User: The target is a four-helix bundle protein from the Parcubacteria group.

Target sequence: MSLAIEAAFQNKCYKKETLEKLRIKNSVLQNLLRTENELKIIEDKTYLRIAEQIMEISKMNNGWINYLTQKEP

Starting minibinder: MDDDDEEERRIAAKIAKPMAKAFKDLLKELGKKLKKIKKKGGKKPSKAEILSLRIILLLEELKEEVEIAAKP

Structure prediction before any mutation:
Amino acid sequence: MSLAIEAAFQNKCYKKETLEKLRIKNSVLQNLLRTENELKIIEDKTYLRIAEQIMEISKMNNGWINYLTQKEP
Amino acid sequence: MDDDDEEERRIAAKIAKPMAKAFKDLLKELGKKLKKIKKKGGKKPSKAEILSLRIILLLEELKEEVEIAAKP
Repeated sequence: MSLAIEAAFQNKCYKKETLEKLRIKNSVLQNLLRTENELKIIEDKTYLRIAEQIMEISKMNNGWINYLTQKEP
Repeated sequence: MDDDDEEERRIAAKIAKPMAKAFKDLLKELGKKLKKIKKKGGKKPSKAEILSLRIILLLEELKEEVEIAAKP
């Protein structure tokens, strides 16, 4: 009966899958914000600040994925 | 095994909390700008309202997914 081991493995796979989907959705978000700036809904300064934050989020997301990938002993 | 859980919590705290805060801050900022765009008049939302709604929903989804991924 190794349900606890199976659950731990599934949780790690679930987290990695979620973070991969986050990466894609973060890219979609960046594109939508670019369109909003092109339509003059948000100012250039606001867009640049938000885009920088999204880039930092992407770096953190990649770091988290890398950590989960390296956890396999 | 407890050592691996502790390290994962430390990584999640160093990464997940800043990510969730960043999405929360983006939601606040864009929500304020959307109030300025909303006026209304008709039943049909403007293209700006539709785009802004898509952004808000995506940010909420991203924030929720980070919070779920951060759970042990």

All structures and outcomes here are computed predictions, untested by experiment.

What does E7V do to the binder?

Reply: Predicted binding is weaker. Valine touches the target's Y67 from the first helix, as glutamate does, but the binder's E8 and I11 lose contacts with that tyrosine. Valine suits helices poorly and may disturb this stretch.

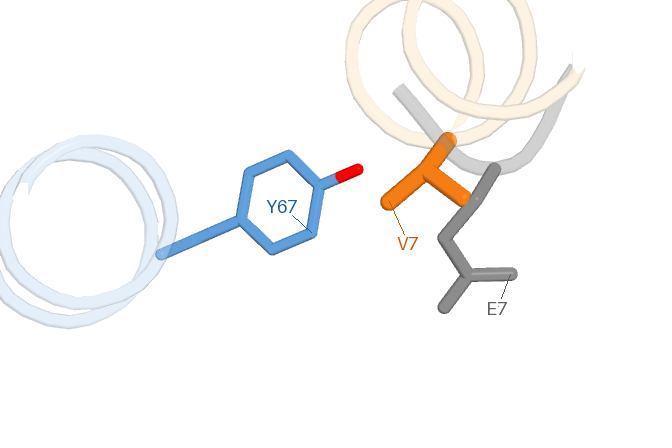
E7V beside target Y67, with the old binder laid onto the new pose, the old side chain gray, the new one orange and target residues blue. Dashes in these pictures mark polar contacts in a single prediction; the text goes by what most predictions agree on, which may be fewer bonds.

User: What about P72Q, at the binder's C-terminus?

Reply: Predicted binding is about the same. Proline only grazes the target's N11 and K15, whereas glutamine rests against K15 and hydrogen-bonds to its backbone. The binder's K71 loses its own bond to K15, which may offset the gain.

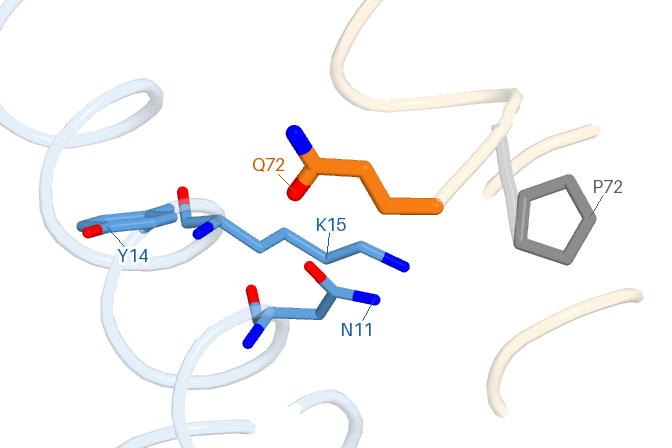
P72Q near target N11, Y14 and K15.

User: And L58F, in the second helix?

Reply: This is expected to hurt badly. Phenylalanine meets the same target residues as leucine, K25, V28 and L29, but the binder's L51 and R54 lose the target's L32, and its I55 loses L33. The bulky ring probably props the helices apart.

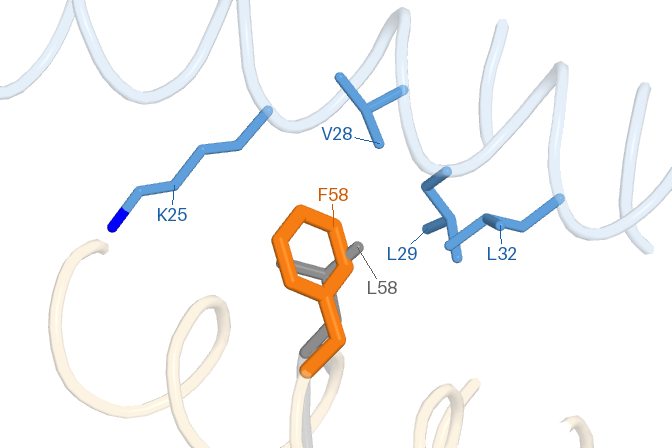
L58F with target K25, V28, L29 and L32.

User: How does the smaller L58V fare?

Reply: It gives weaker predicted binding. Valine keeps the target's L29 but no longer reaches K25 or V28. Together with the phenylalanine result, this suggests that leucine fills the space without crowding it.

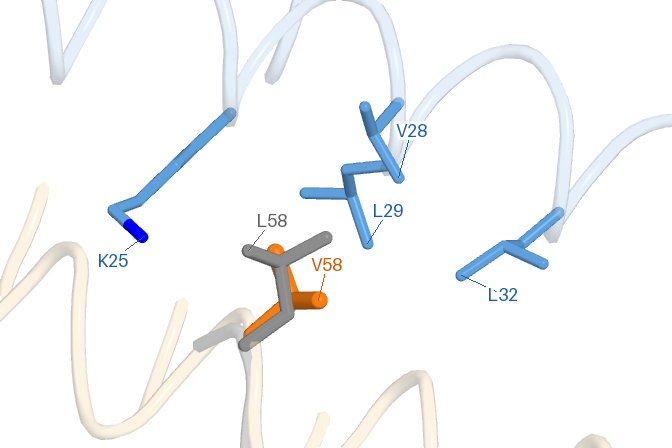
L58V with target K25, V28, L29 and L32.

User: What happens with S52K+A69E?

Reply: Predicted binding is much weaker, and the design has no reliable pose. In the current lead, S52 hydrogen-bonds to the target's E36, while A69 sits against the target's W64 and bonds to K15 through the backbone. Long, charged side chains may not fit these spots, though either mutation could be responsible.

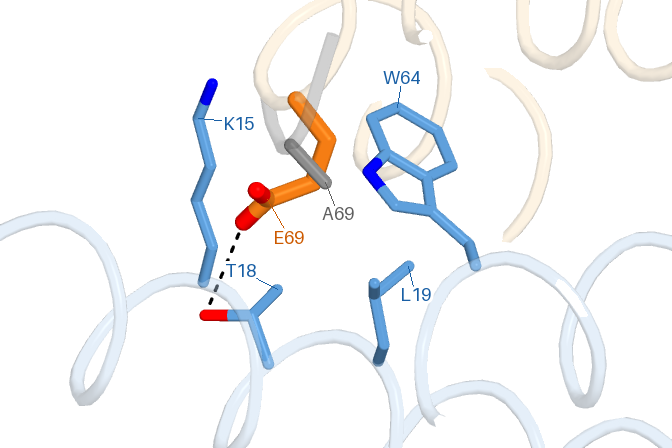
A69E with target K15, T18, L19 and W64.

User: What does A69W do?

Reply: It is expected to hurt. Tryptophan keeps the target's W64 and spreads across K15, T18, L19 and L22, but the backbone hydrogen bonds from binder positions 69 and 71 to K15 disappear. The extra packing apparently does not pay for them.

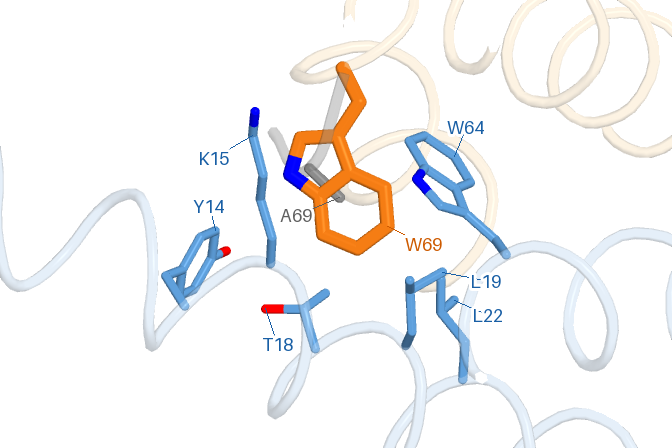
A69W among target K15, T18, L19, L22 and W64.

User: How about M19Q, in the first helix?

Reply: Predicted binding becomes far weaker. Methionine lies across the target's I57, M60, N61 and W64, and glutamine retains only I57. Although similar in length, it brings a polar amide that is probably a poor match for this largely nonpolar patch.

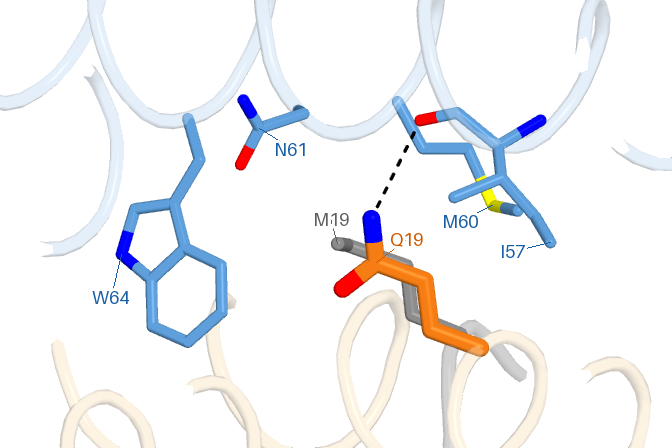
M19Q with target I57, M60, N61 and W64.

User: And E8Y+A48I?

Reply: The pair is expected to hurt greatly, leaving no trustworthy pose. The binder's E8 normally forms a salt bridge with the target's K15 and contacts Y67, while A48 nestles against the target's loop residue I41. Lost charge or added bulk could matter, but the two mutations cannot be judged separately.

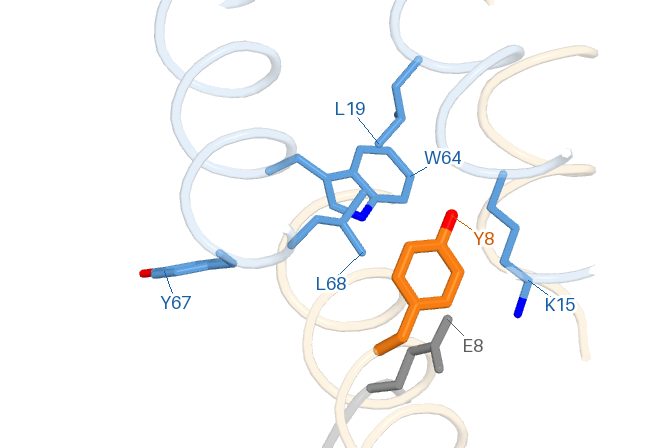
E8Y with target K15, W64, Y67 and L68.

User: What comes of L62I+I68V?

Reply: Predicted binding is weaker. Position 62 still touches the target's L22 and K25, and position 68 still touches Y14. Across the binder, however, M19 loses the target's M60 and W64. Changed side-chain shapes may shift how the helices sit, with neither mutation singled out.

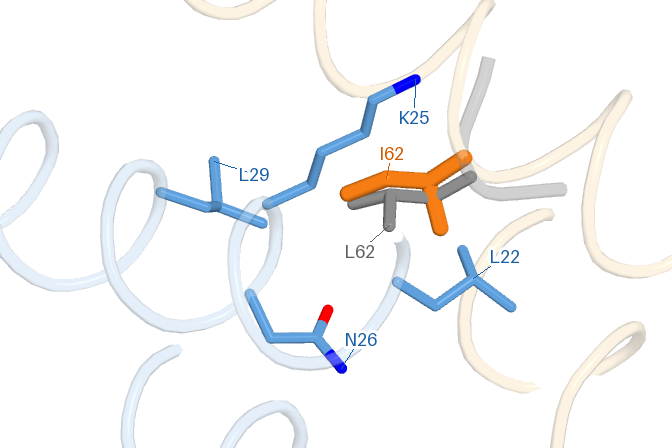
L62I with target L22, K25, N26 and L29.

User: Does A70K change anything?

Reply: Predicted binding is essentially unchanged. Alanine near the end of the second helix only brushes the target's K15 and W64, and lysine only brushes W64. This side chain seems to contribute little directly, so the current lead stays.

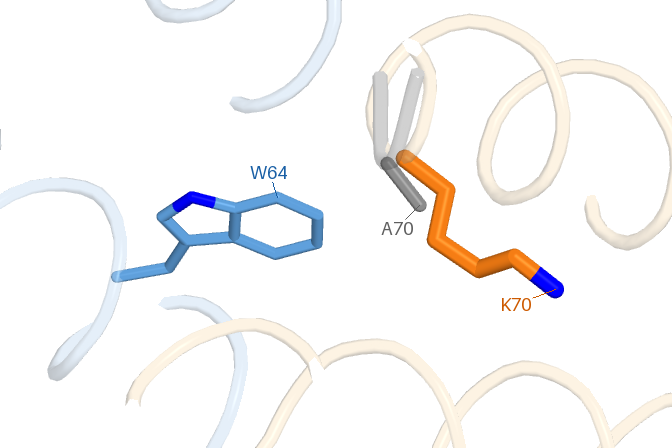
A70K near target W64.

User: What about R54Y+L62R?

Reply: This design has far weaker predicted binding and no dependable pose. In the current lead, R54 leans on the target's L32, and L62 on its L22 and K25. Arginine at 62 would put positive charge beside a leucine and a lysine, a plausible problem, though the tyrosine may contribute too.

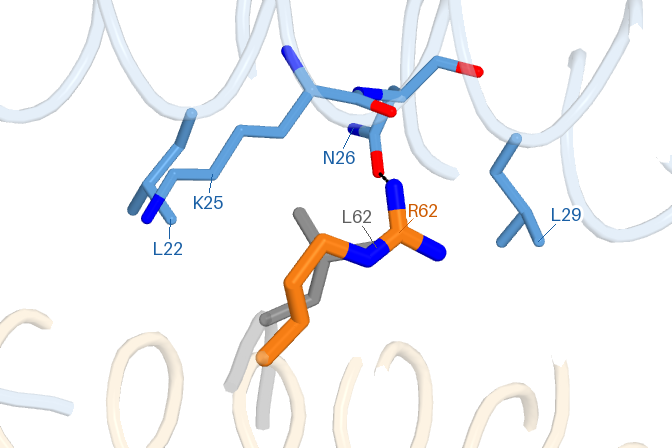
L62R with target L22, K25, N26 and L29.

User: And L51V+A69P?

Reply: These are expected to hurt severely, and no convincing pose emerges. The binder's L51 covers the target's L32, T35 and E36, which valine may be too short to do. Proline could distort the helix where A69 bonds to the target's K15. Either could account for the result.

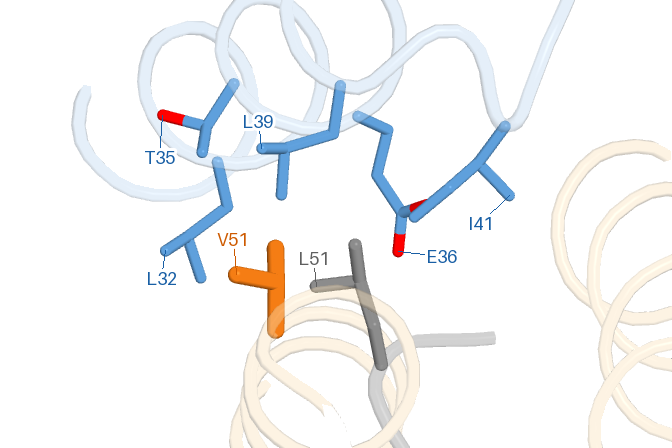
L51V with target L32, T35, E36, L39 and I41.

User: How does L59S do?

Reply: Predicted binding is weaker. Leucine rests on the target's L29, which the small, polar serine hardly reaches. The binder's I55 picks up contact with L29, but apparently cannot replace the lost hydrophobic cover.

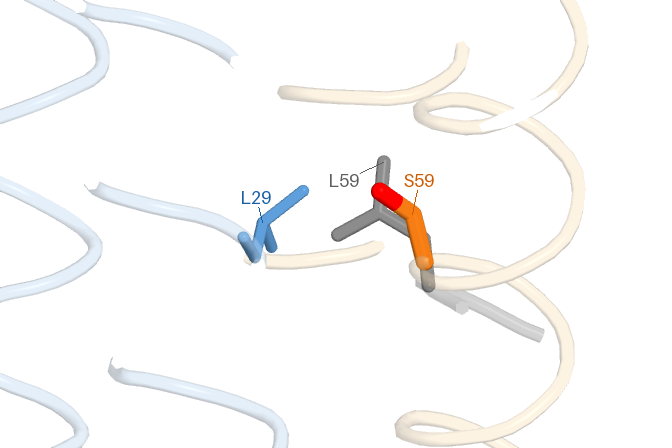
L59S beside target L29.

User: What does M19A+L26V give?

Reply: It gives much weaker predicted binding, with no clear placement on the target. Both mutations shorten side chains along the first helix, where M19 spans the target's I57, M60, N61 and W64, and L26 meets I50 and Q53. Lost packing is a likely cause, though each mutation's share is unknown.

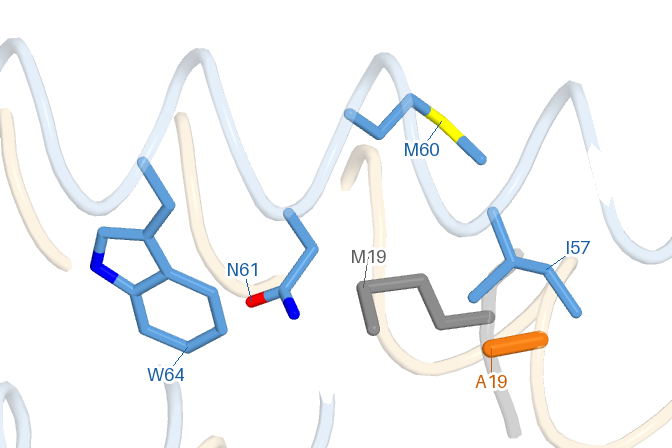
M19A with target I57, M60, N61 and W64.

User: And M19F+L26A, at the same positions?

Reply: This is also expected to hurt badly, again without a reliable pose. Phenylalanine is hydrophobic but may not follow the surface as flexible methionine does, and alanine probably leaves a gap by the target's I50 and Q53. The pairing leaves open whether phenylalanine alone would be tolerated.

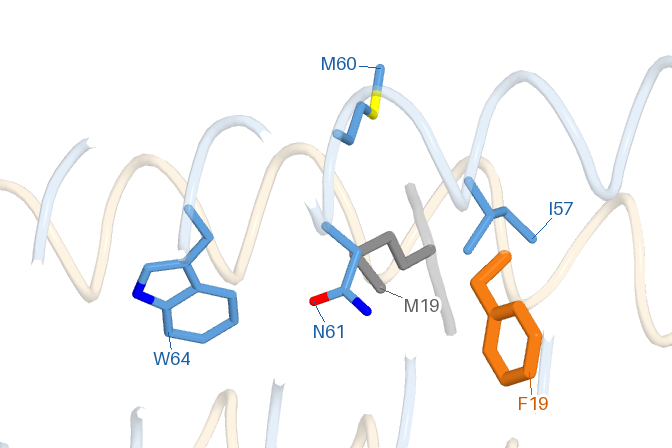
M19F with target I57, M60, N61 and W64.

User: What happens with A12D+P18A?

Reply: Predicted binding is stronger, and this design becomes the current lead. The binder's A12 has no steady target contact, whereas aspartate forms a salt bridge with the target's K15 and both touches and hydrogen-bonds to W64. The binder's E8 gives up its own bridge to K15.

At position 18, alanine keeps proline's contact with the target's M60 and may let the first helix form more regularly. Both changes are plausible contributors, and neither can take sole credit.

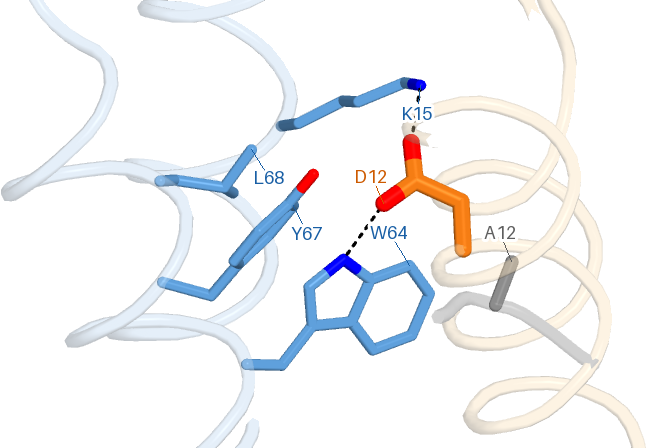
A12D with target K15, W64, Y67 and L68.

User: On that lead, what does F23Y+S52A do?

Reply: It is expected to hurt. Tyrosine keeps phenylalanine's contact with the target's I57 and adds a hydrogen bond to N26. Alanine loses serine's side-chain bond to the target's E36, keeping only the backbone one. That loss, or the cost of burying tyrosine's hydroxyl, may outweigh the new bond.

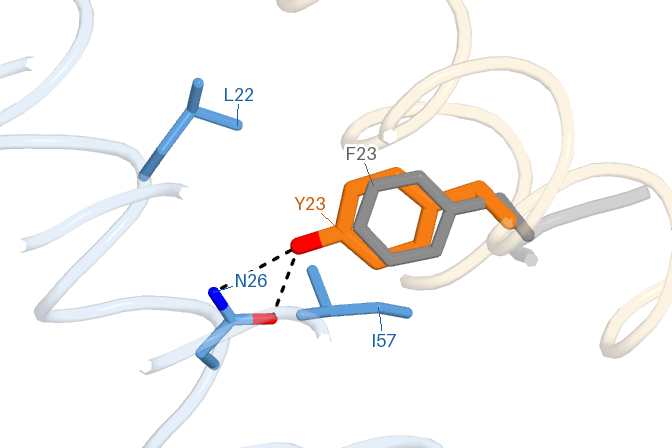
F23Y with target L22, N26 and I57.

User: And S52A+K71P?

Reply: Predicted binding is far weaker. The side-chain bond to the target's E36 again disappears, and proline in the binder's tail loses lysine's faint contacts with the target's N11 and K15. Proline may also constrain the tail. S52A is common to this design and the previous one, which makes it a suspect without isolating it.

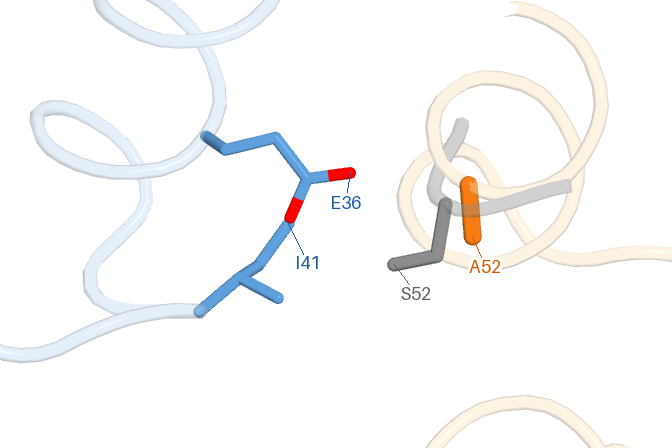
S52A with target E36 and I41.

User: What about A70G?

Reply: This is expected to help, and it becomes the current lead. Glycine, like alanine, only skims the target's W64, and the binder's E65 loses some packing on the target's K25, so the contacts do not explain the gain. Since lysine here makes little difference, glycine may act through backbone freedom at the helix end.

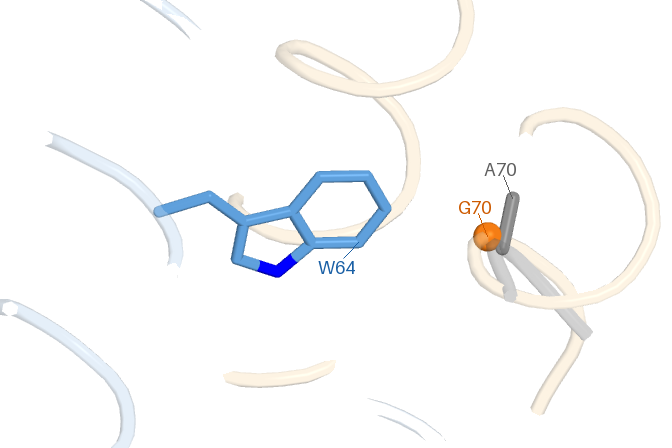
A70G near target W64.

User: Which design is best overall, and what does this target want from a binder?

Reply: The best carries A12D+P18A+A70G. Its predicted binding is much stronger than that of the starting design, and its modelled interface is confident.

Its sequence is: MDDDDEEERRIDAKIAKAMAKAFKDLLKELGKKLKKIKKKGGKKPSKAEILSLRIILLLEELKEEVEIAGKP

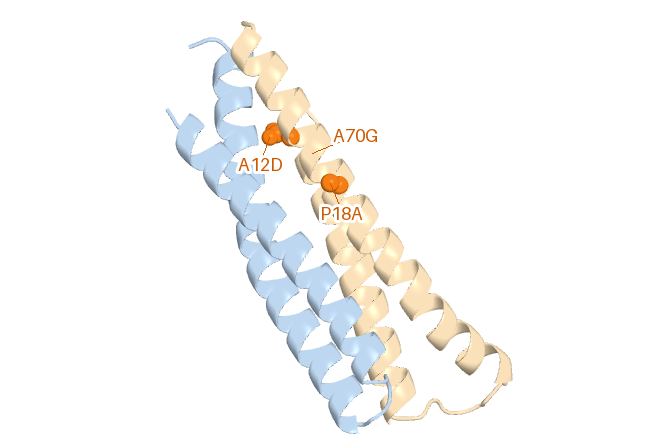
The final complex, with the target pale blue, the binder pale orange and side chains that differ from the start as orange spheres.

The predictions favor two helices presenting well-fitted hydrophobic side chains. On the binder's first helix, methionine at 19 lies on the target's M60, N61 and W64, with F23 on I57 and L26 on I50 and Q53. On the second, leucine at 58 fits the target's K25, V28 and L29, and leucine at 59 also covers L29. The binder's L51 and I55 extend this strip toward the target's L32, and its L62 toward L22. The evidence is clearest at binder positions 19, 58 and 59, where single mutations weaken predicted binding.

Around this core, the predictions favor short polar partners: aspartate at 12 for the target's K15 and W64, and serine at 52 for its E36, although both are judged only through paired mutations. The binder's E29, E61 and E65 add salt bridges to the target's R49 and K25. Near the binder's helix end, the favored residues are small, with alanine at 69 and glycine at 70 in a stretch whose backbone bonds to the target's K15. Alanine replaces proline at 18 in the best design, though its own effect is unresolved.

The predictions argue against glutamine at binder position 19, serine at 59, either a ring or a shorter side chain at 58, valine at 7, and tryptophan at 69 despite its extra contacts.